# Interface edits in a nanobody against a FeoA family protein

A leucine followed by two glycines marked the binding site on the target, a FeoA family protein from Desulfurococcales. It lay in a loop between a strand and a helix, where the nanobody's CDR2 and CDR3 loops both reached it. All structures and binding effects described here came from computation, not measurement.

Target sequence: MPVPLSKLPPGTRAKVVAVLGGRGATRRAMEMGLAPGSEVEVVMVTGGPIIVRVRGSLVAVGRGLAEKVLVEPL

Starting nanobody: QVQLQESGGGLVQAGGSLRLSCAASGQTFRIFAMGWFRQAPGKEREFVALILLRYAYTYYADSVQGRFTISRDNAETTVYLQMNSLKPEDTAVYYCAATLGFSIKEEEDYDYWGQGTQVTVSS

Co-folded model of the target and the binder:
């Protein structure tokens, strides 16, 4: 069941499915490694950005973008 | 190539219901998402609802949330829009659209479009 990245609790692994947005939001997601099929792990949820692990690197994802990136929990 | 065929539009009184259908043909296995857009006279075409064909995921514009339901036929690539509690402001040409890509909400994300079907809601 796909959900926004912003809804996942810490420790959850997921696979990127789609982006609820235009080409700009999709480009930003792709630049961060949040491409369709990519695995992401939520590491920390802050009052601001969501910290995720993508391809072994930690990436800070702003809440606006995290609400648009749909993922499937693994 | 993908072709989309819409049906089900018409005239209905406020508070009434209509069900739109969109049948996809051609290379339908390539379709990632299907959706509905609408265009009222003098306005830009706007997003209404979408469904991911390989997932149990639907998404709605705020203006139709709770009144409209998008669904699909499991056996064929046909998508439906059940429109309940219709209002005069729902009057528009409704378009079915399909995308092969992973950007799924904006008009520019959709590659294939139906011809449009008129929905008119009278007071």
């Amino acid at each position: 069941m796909p959900v926004p990245l912003s809804k996942l609790p810490p420790g959850t692994r997921a696979k990127v499915v789609a982006v609820l947005g235009g080409r700009g939001a999709t480009r930003r997601a792709m630049e961060m490694g949040l491409a369709p099929g990519s695995e992401v792990e939520v590491v920390m949820v802050t009052g601001g950005p969501i910290i995720v692990r993508v391809r072994g690197s930690l990436v800070a994802v702003g809440r606006g973008l995290a609400e648009k990136v749909l993922v499937e929990p693994l | 190539q993908v072709q989309l065929q819409e049906s089900g539009g018409g005239l209905v009184q406020a508070g009434g219901s209509l069900r739109l259908s969109c049948a996809a043909s051609g290379q339908t296995f390539r379709i990632f998402a299907m959706g509905w857009f609408r265009q009222a006279p003098g306005k830009e075409r706007e997003f209404v609802a979408l469904i991911l064909l390989r997932y149990a995921y639907t998404y709605y514009a705020d203006s139709v949330q709770g009144r409209f339901t998008i669904s699909r036929d499991n056996a064929e690539t046909t998508v439906y829009l059940q429109m309940n509690s219709l209002k005069p402001e729902d009057t528009a040409v409704y378009y079915c659209a399909a995308t092969l890509g992973f950007s799924i909400k904006e008009e520019e994300d959709y590659d294939y479009w139906g011809q449009g079907t008129q929905v008119t809601v009278s007071s």

Residues were numbered sequentially along each chain, not by an antibody scheme. Each step edited the parent sequence, meaning the best design up to that point.

## Step 1: p.Glu106Lys and p.Asp109Gly

Two acidic CDR3 residues were replaced: Glu106, which lay against target Gly21 and Gly22, and Asp109, which grazed those glycines and Arg23. The variant's affinity was estimated to be higher than that of the parent sequence, and both edits were kept.

Lys106 retained the glycine contacts and Gly109 made no lasting contact, while binder Ser103 settled against target Gly22 and binder Glu108 against Gly22 and Arg23. Reduced negative charge or greater flexibility may have helped seat the loop, but neither edit was tested alone.

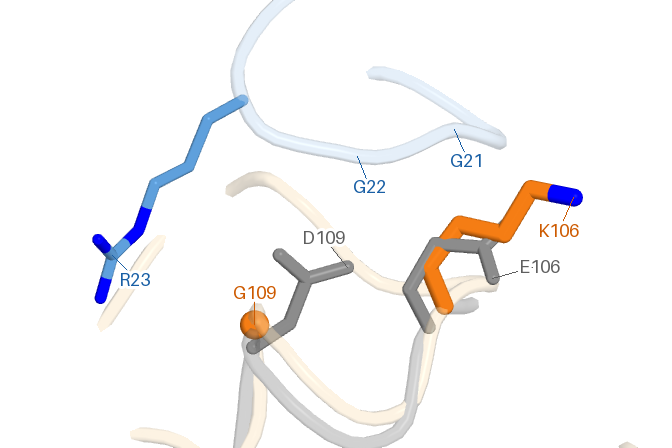
p.Glu106Lys and p.Asp109Gly near target Gly21, Gly22 and Arg23, with old side chains gray, new ones orange and target residues blue. These views use one predicted model apiece and draw its polar contacts as dashes; some don't hold up in repeat predictions, and the text doesn't count them.

## Step 2: p.Phe102Trp

CDR3 Phe102, which touched target Pro36 and shared a backbone hydrogen bond with Val19, became tryptophan. The edit was expected to leave the complex about as stable as before and was not retained.

Trp102 preserved those interactions and added target Ala18, apparently too little to matter.

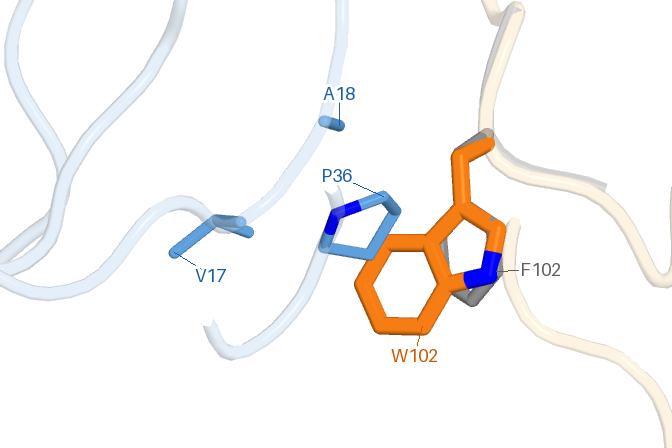
p.Phe102Trp near target Val17, Ala18 and Pro36.

## Step 3: p.Leu50Ile and p.Tyr59Thr

In CDR2, Leu50 had brushed target Leu20 and Tyr59 had rested against it. Following their replacement by isoleucine and threonine, the complex showed impaired predicted binding, and the pair was dropped.

Neither new residue stayed in contact with the target. Threonine was probably too short to cover the leucine as the ring had, although the two effects were not separated.

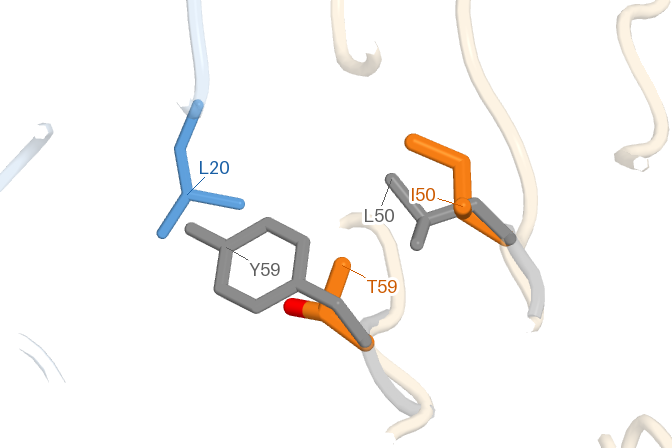
p.Leu50Ile and p.Tyr59Thr near target Leu20.

## Step 4: p.Gly109Thr

Threonine replaced CDR3 Gly109, which had no persistent partner on the target. The binder ended up binding better in the model, and the edit was carried forward.

Thr109 met target Gly22, while binder Glu108 lost its contact there. The branched side chain may have fitted against the exposed glycine backbone while restraining CDR3.

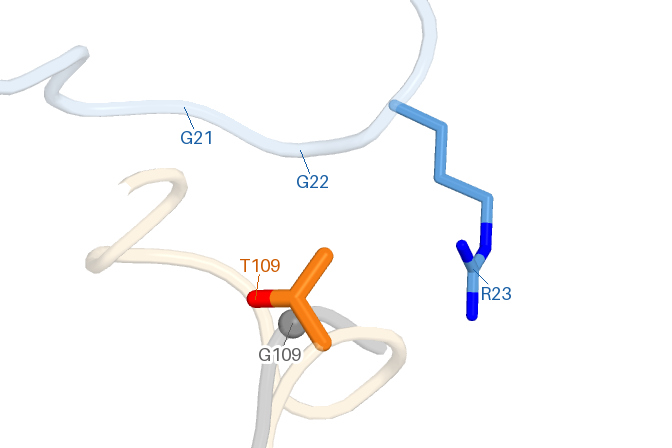
p.Gly109Thr near target Gly21, Gly22 and Arg23.

## Step 5: p.Phe102Leu and p.Lys105Leu

Two CDR3 residues became leucine. Phe102 by now touched target Ala18, Val19, Thr26, Met30 and Pro36, and Lys105 lay along Leu20 and Gly21. The pair was predicted to be strongly affinity-reducing and was discarded.

Both positions kept their backbone hydrogen bonds, and Leu105 reproduced the lysine's contacts, but Leu102 nestled only against Pro36. An underfilled hydrophobic patch was a plausible cause, though losing the lysine may also have counted.

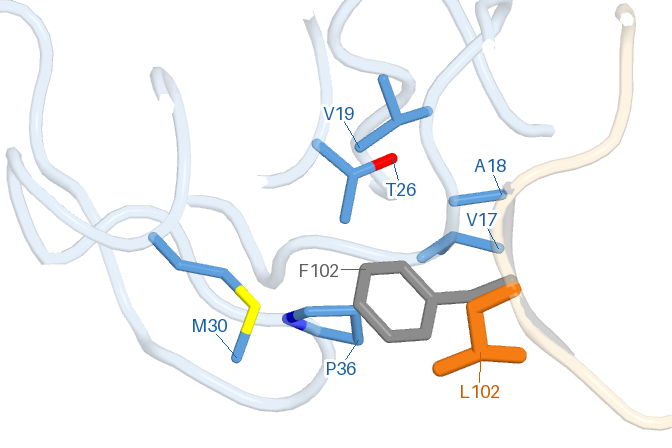
p.Phe102Leu near target Val17, Ala18, Val19, Thr26, Met30 and Pro36.

## Step 6: p.Phe102Trp

Tryptophan again replaced binder Phe102, this time with the original ring contacting target Ala18, Val19, Thr26, Met30 and Pro36. The edit amounted to a predicted gain for binding and entered the parent sequence.

Trp102 kept these partners and reached target Val16, Leu34 and Ala35, suggesting that the indole filled the largely nonpolar patch more completely. Only Thr109 distinguished this variant from that of step 2, so it may have positioned the loop to make use of the larger ring.

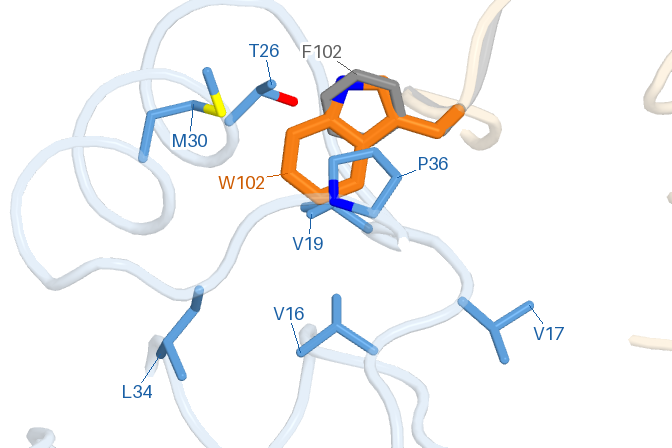
p.Phe102Trp near target Val16, Val17, Val19, Thr26, Met30, Leu34 and Pro36.

## Step 7: p.Lys105Thr

Binder Lys105, which ran along target Leu20 and Gly21 and paired its backbone with Gly21, became threonine. Affinity was estimated to be far below that of the parent sequence, so lysine stayed.

Thr105 still touched Leu20 and hydrogen-bonded to the Gly21 backbone, but lost the original pairing and close fit with that glycine. Binder Ile104 took up a backbone bond to Gly21, and Ser103 moved against target Gly22. The short, β-branched residue may have shifted the alignment of the two loops.

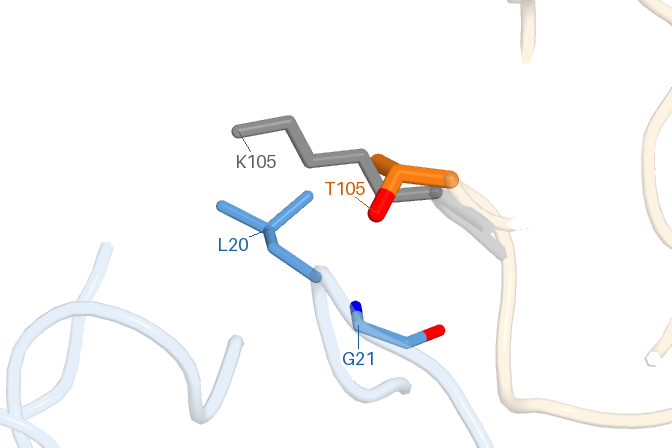
p.Lys105Thr near target Leu20 and Gly21.

## Step 8: p.Glu108Asp

CDR3 Glu108, which lay against target Arg23 and exchanged hydrogen bonds with it, was shortened to aspartate. This was expected to weaken the complex greatly and was not adopted.

Asp108 stayed against Arg23 and formed a salt bridge, but lost the hydrogen bond to the arginine's backbone. Glutamate's reach to that backbone, at the start of a helix, was probably worth more than the charge pair.

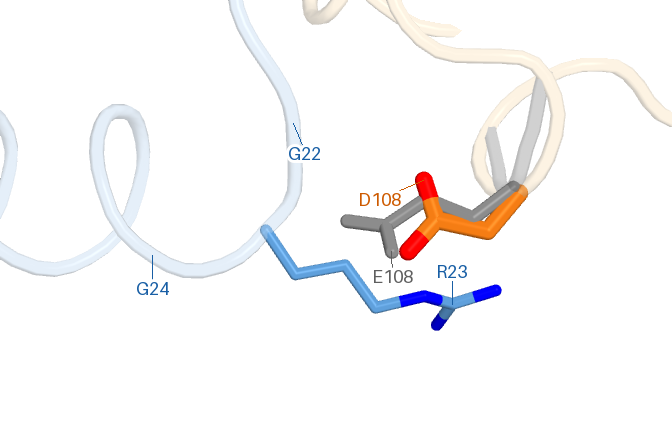
p.Glu108Asp near target Gly22, Arg23 and Gly24.

## Step 9: p.Tyr59Phe

This edit removed the hydroxyl from CDR2 Tyr59, which rested on target Leu20. Following the change, modelled binding was severely impaired, and tyrosine was retained.

Phe59 still touched Leu20, now joined by binder Tyr57. The hydroxyl seemed to matter, but the contacts did not show why.

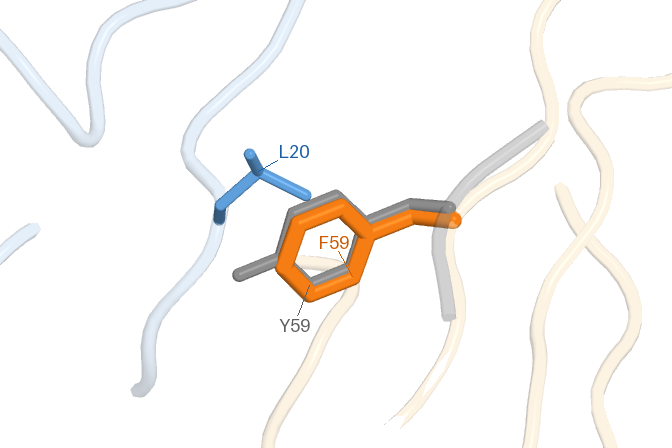
p.Tyr59Phe near target Leu20.

## Step 10: p.Ile104Val and p.Lys105Thr

CDR3 Ile104, which touched target Ala18 and Leu20 and bonded to the Val19 backbone, became valine, while Lys105, beside Leu20 and Gly21, became threonine. The binder ended up with poorer predicted binding, and neither edit was kept.

Val104 lost Ala18 but added a backbone bond to Gly21. Thr105 kept Leu20 and hydrogen-bonded to Gly21 without fitting closely against it. The penalty was milder than for p.Lys105Thr alone, so valine may have partly accommodated the threonine.

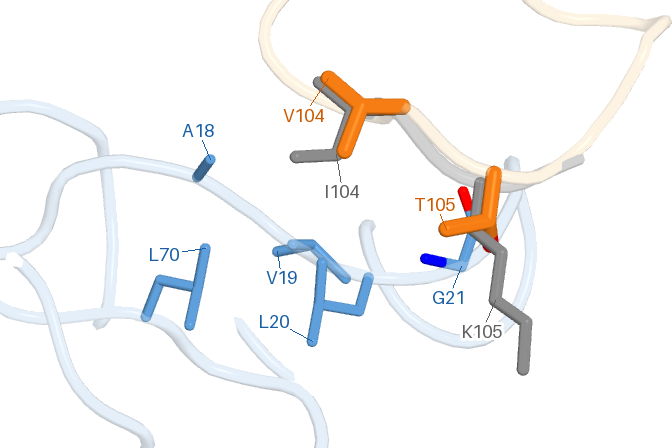
p.Ile104Val and p.Lys105Thr near target Ala18, Val19, Leu20, Gly21 and Leu70.

## Step 11: p.Leu50Met

Methionine replaced CDR2 Leu50, which only skimmed target Leu20. The edit was computed to be strongly affinity-reducing and was rejected.

Met50 had no sustained target contact. So small a change did not explain the loss; the leucine may have supported neighboring binder side chains.

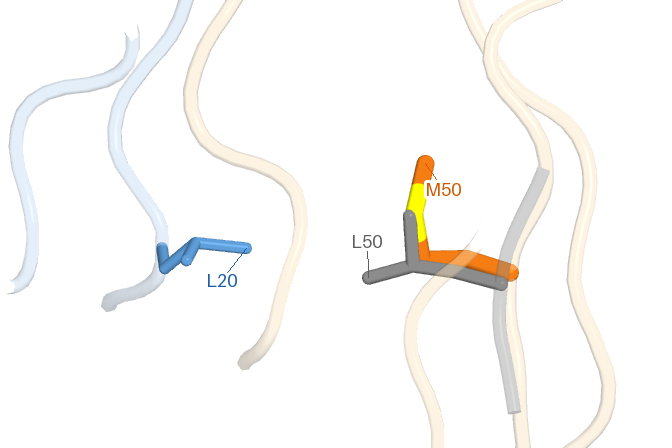
p.Leu50Met near target Leu20.

## Step 12: p.Tyr57Glu

CDR2 Tyr57, which covered target Pro2 and Leu70, became glutamate. The prediction was a large loss for binding, and the parent sequence stood.

Glu57 touched target Met1 instead, and binder Phe32 lost target Val17. New interactions of binder Tyr59 with Leu70 and binder Ile104 with the Gly21 backbone did not compensate. A carboxylate probably suited the nonpolar proline and leucine poorly.

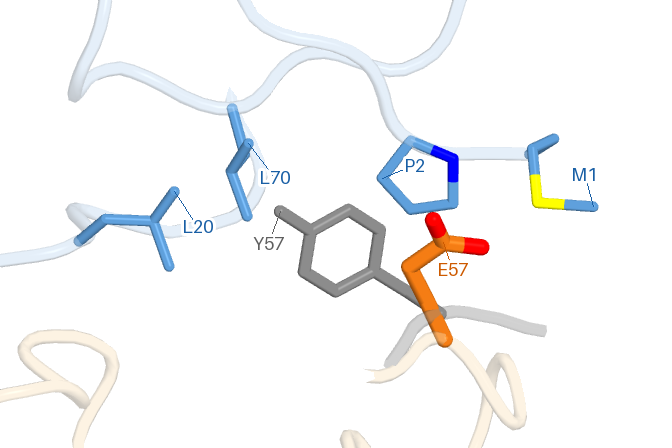
p.Tyr57Glu near target Met1, Pro2, Leu20 and Leu70.

## Step 13: p.Ser103Gly

Glycine replaced CDR3 Ser103, which hydrogen-bonded to target Thr26 and the backbone of Gly21 and Gly22. Estimated affinity was close to that of the parent sequence, and serine remained.

Gly103 only grazed target Val19, Gly21 and Thr26. Binder Ile104 gained a backbone bond to Gly21, while Lys105 fitted less closely there. The new bond may have offset those lost.

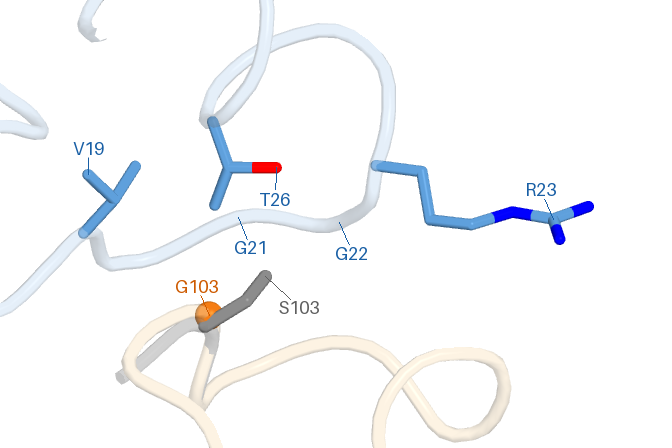
p.Ser103Gly near target Val19, Gly21, Gly22, Arg23 and Thr26.

## Step 14: p.Lys105Thr and p.Glu108Asp

This step shortened both binder Lys105, which contacted target Leu20 and Gly21, and binder Glu108, which engaged Arg23. The combination was expected to weaken the complex sharply and was dropped.

The variant could not be placed reliably on the target, so its contacts were unknown. The outcome agreed with those of the separate edits.

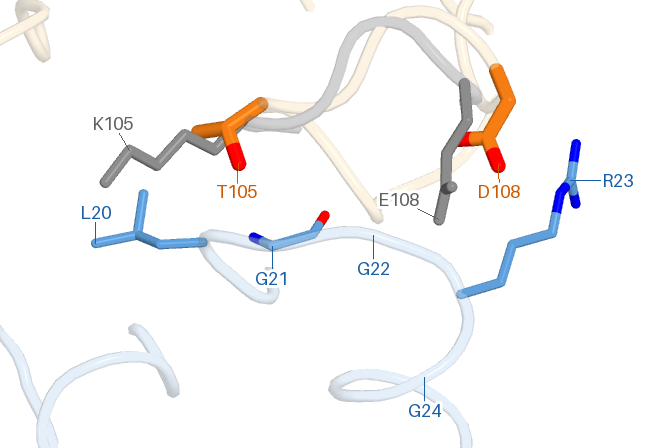
p.Lys105Thr and p.Glu108Asp with target Leu20, Gly21, Gly22, Arg23 and Gly24.

## Step 15: p.Tyr57Leu and p.Thr109Asp

Binder Tyr57, over target Pro2 and Leu70, became leucine, and binder Thr109, against Gly22, became aspartate. Following these edits, predicted binding was heavily impaired, and neither was carried forward.

The binding geometry was too uncertain to interpret. Loss of the ring, the returning negative charge, or both could have been responsible.

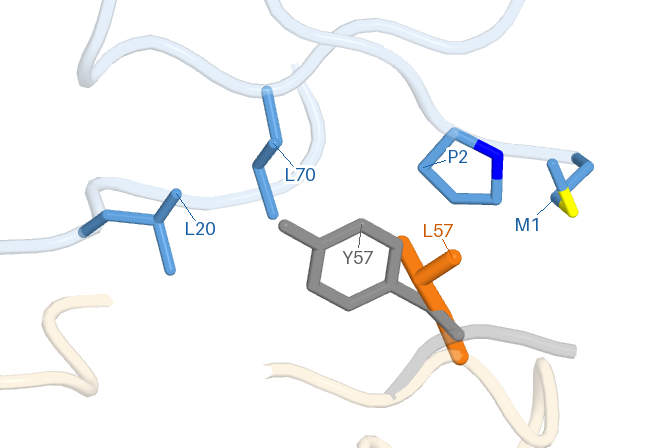
p.Tyr57Leu, with the variant laid onto the earlier design's pose, near target Met1, Pro2, Leu20 and Leu70.

## Step 16: p.Phe32Val and p.Leu52Val

Valine replaced both CDR1 Phe32, which lay over target Val17 and Ala18, and CDR2 Leu52, which lightly touched Val17. The binder ended up binding far worse in the model, and the edits were discarded.

Val32 no longer held contact with the target, Val52 only brushed Val17 and Leu70, and binder Ser103 moved against Gly22. Uncovering the hydrophobic strand was a likely cost, although neither edit was isolated.

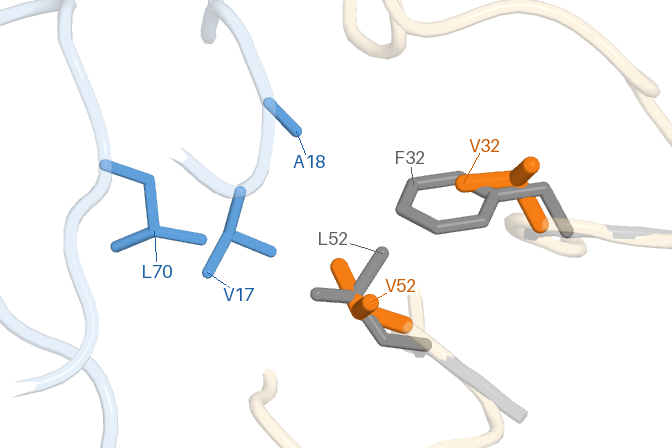
p.Phe32Val and p.Leu52Val near target Val17, Ala18 and Leu70.

## Final design: p.Phe102Trp, p.Glu106Lys and p.Asp109Thr

The best design came from step 6. It had a confidently modelled interface and was predicted to bind far better than the starting nanobody.

Final sequence: QVQLQESGGGLVQAGGSLRLSCAASGQTFRIFAMGWFRQAPGKEREFVALILLRYAYTYYADSVQGRFTISRDNAETTVYLQMNSLKPEDTAVYYCAATLGWSIKKEETYDYWGQGTQVTVSS

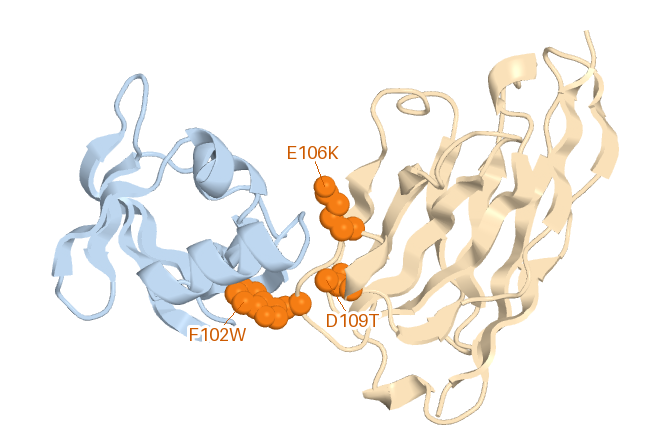
The whole final complex, with the target pale blue, the binder pale orange and side chains that differ from the start as orange spheres.

The predictions favored a CDR3 whose backbone paired with target Val19 and Gly21 and presented a large aromatic residue at binder position 102 to the nonpolar patch around Met30 and Pro36. Tryptophan helped there only once binder Thr109 was present beside Gly22. Along the target loop, they favored the binder's hydrophobic Ile104, its long Lys105, and Glu108 with enough reach for the Arg23 backbone. Lys106 was favored only as part of a pair, and the Ser103 side chain appeared dispensable.

Outside CDR3, the predictions favored keeping Leu50 and the aromatic residues Phe32, Tyr57 and Tyr59, including the hydroxyl of the last. Binder Tyr55 touched target Pro2, Val17 and Glu72 but was never varied. The changes to avoid were threonine at 105, aspartate at 108, methionine at 50, and small or charged replacements for the rings covering the target's hydrophobic surface.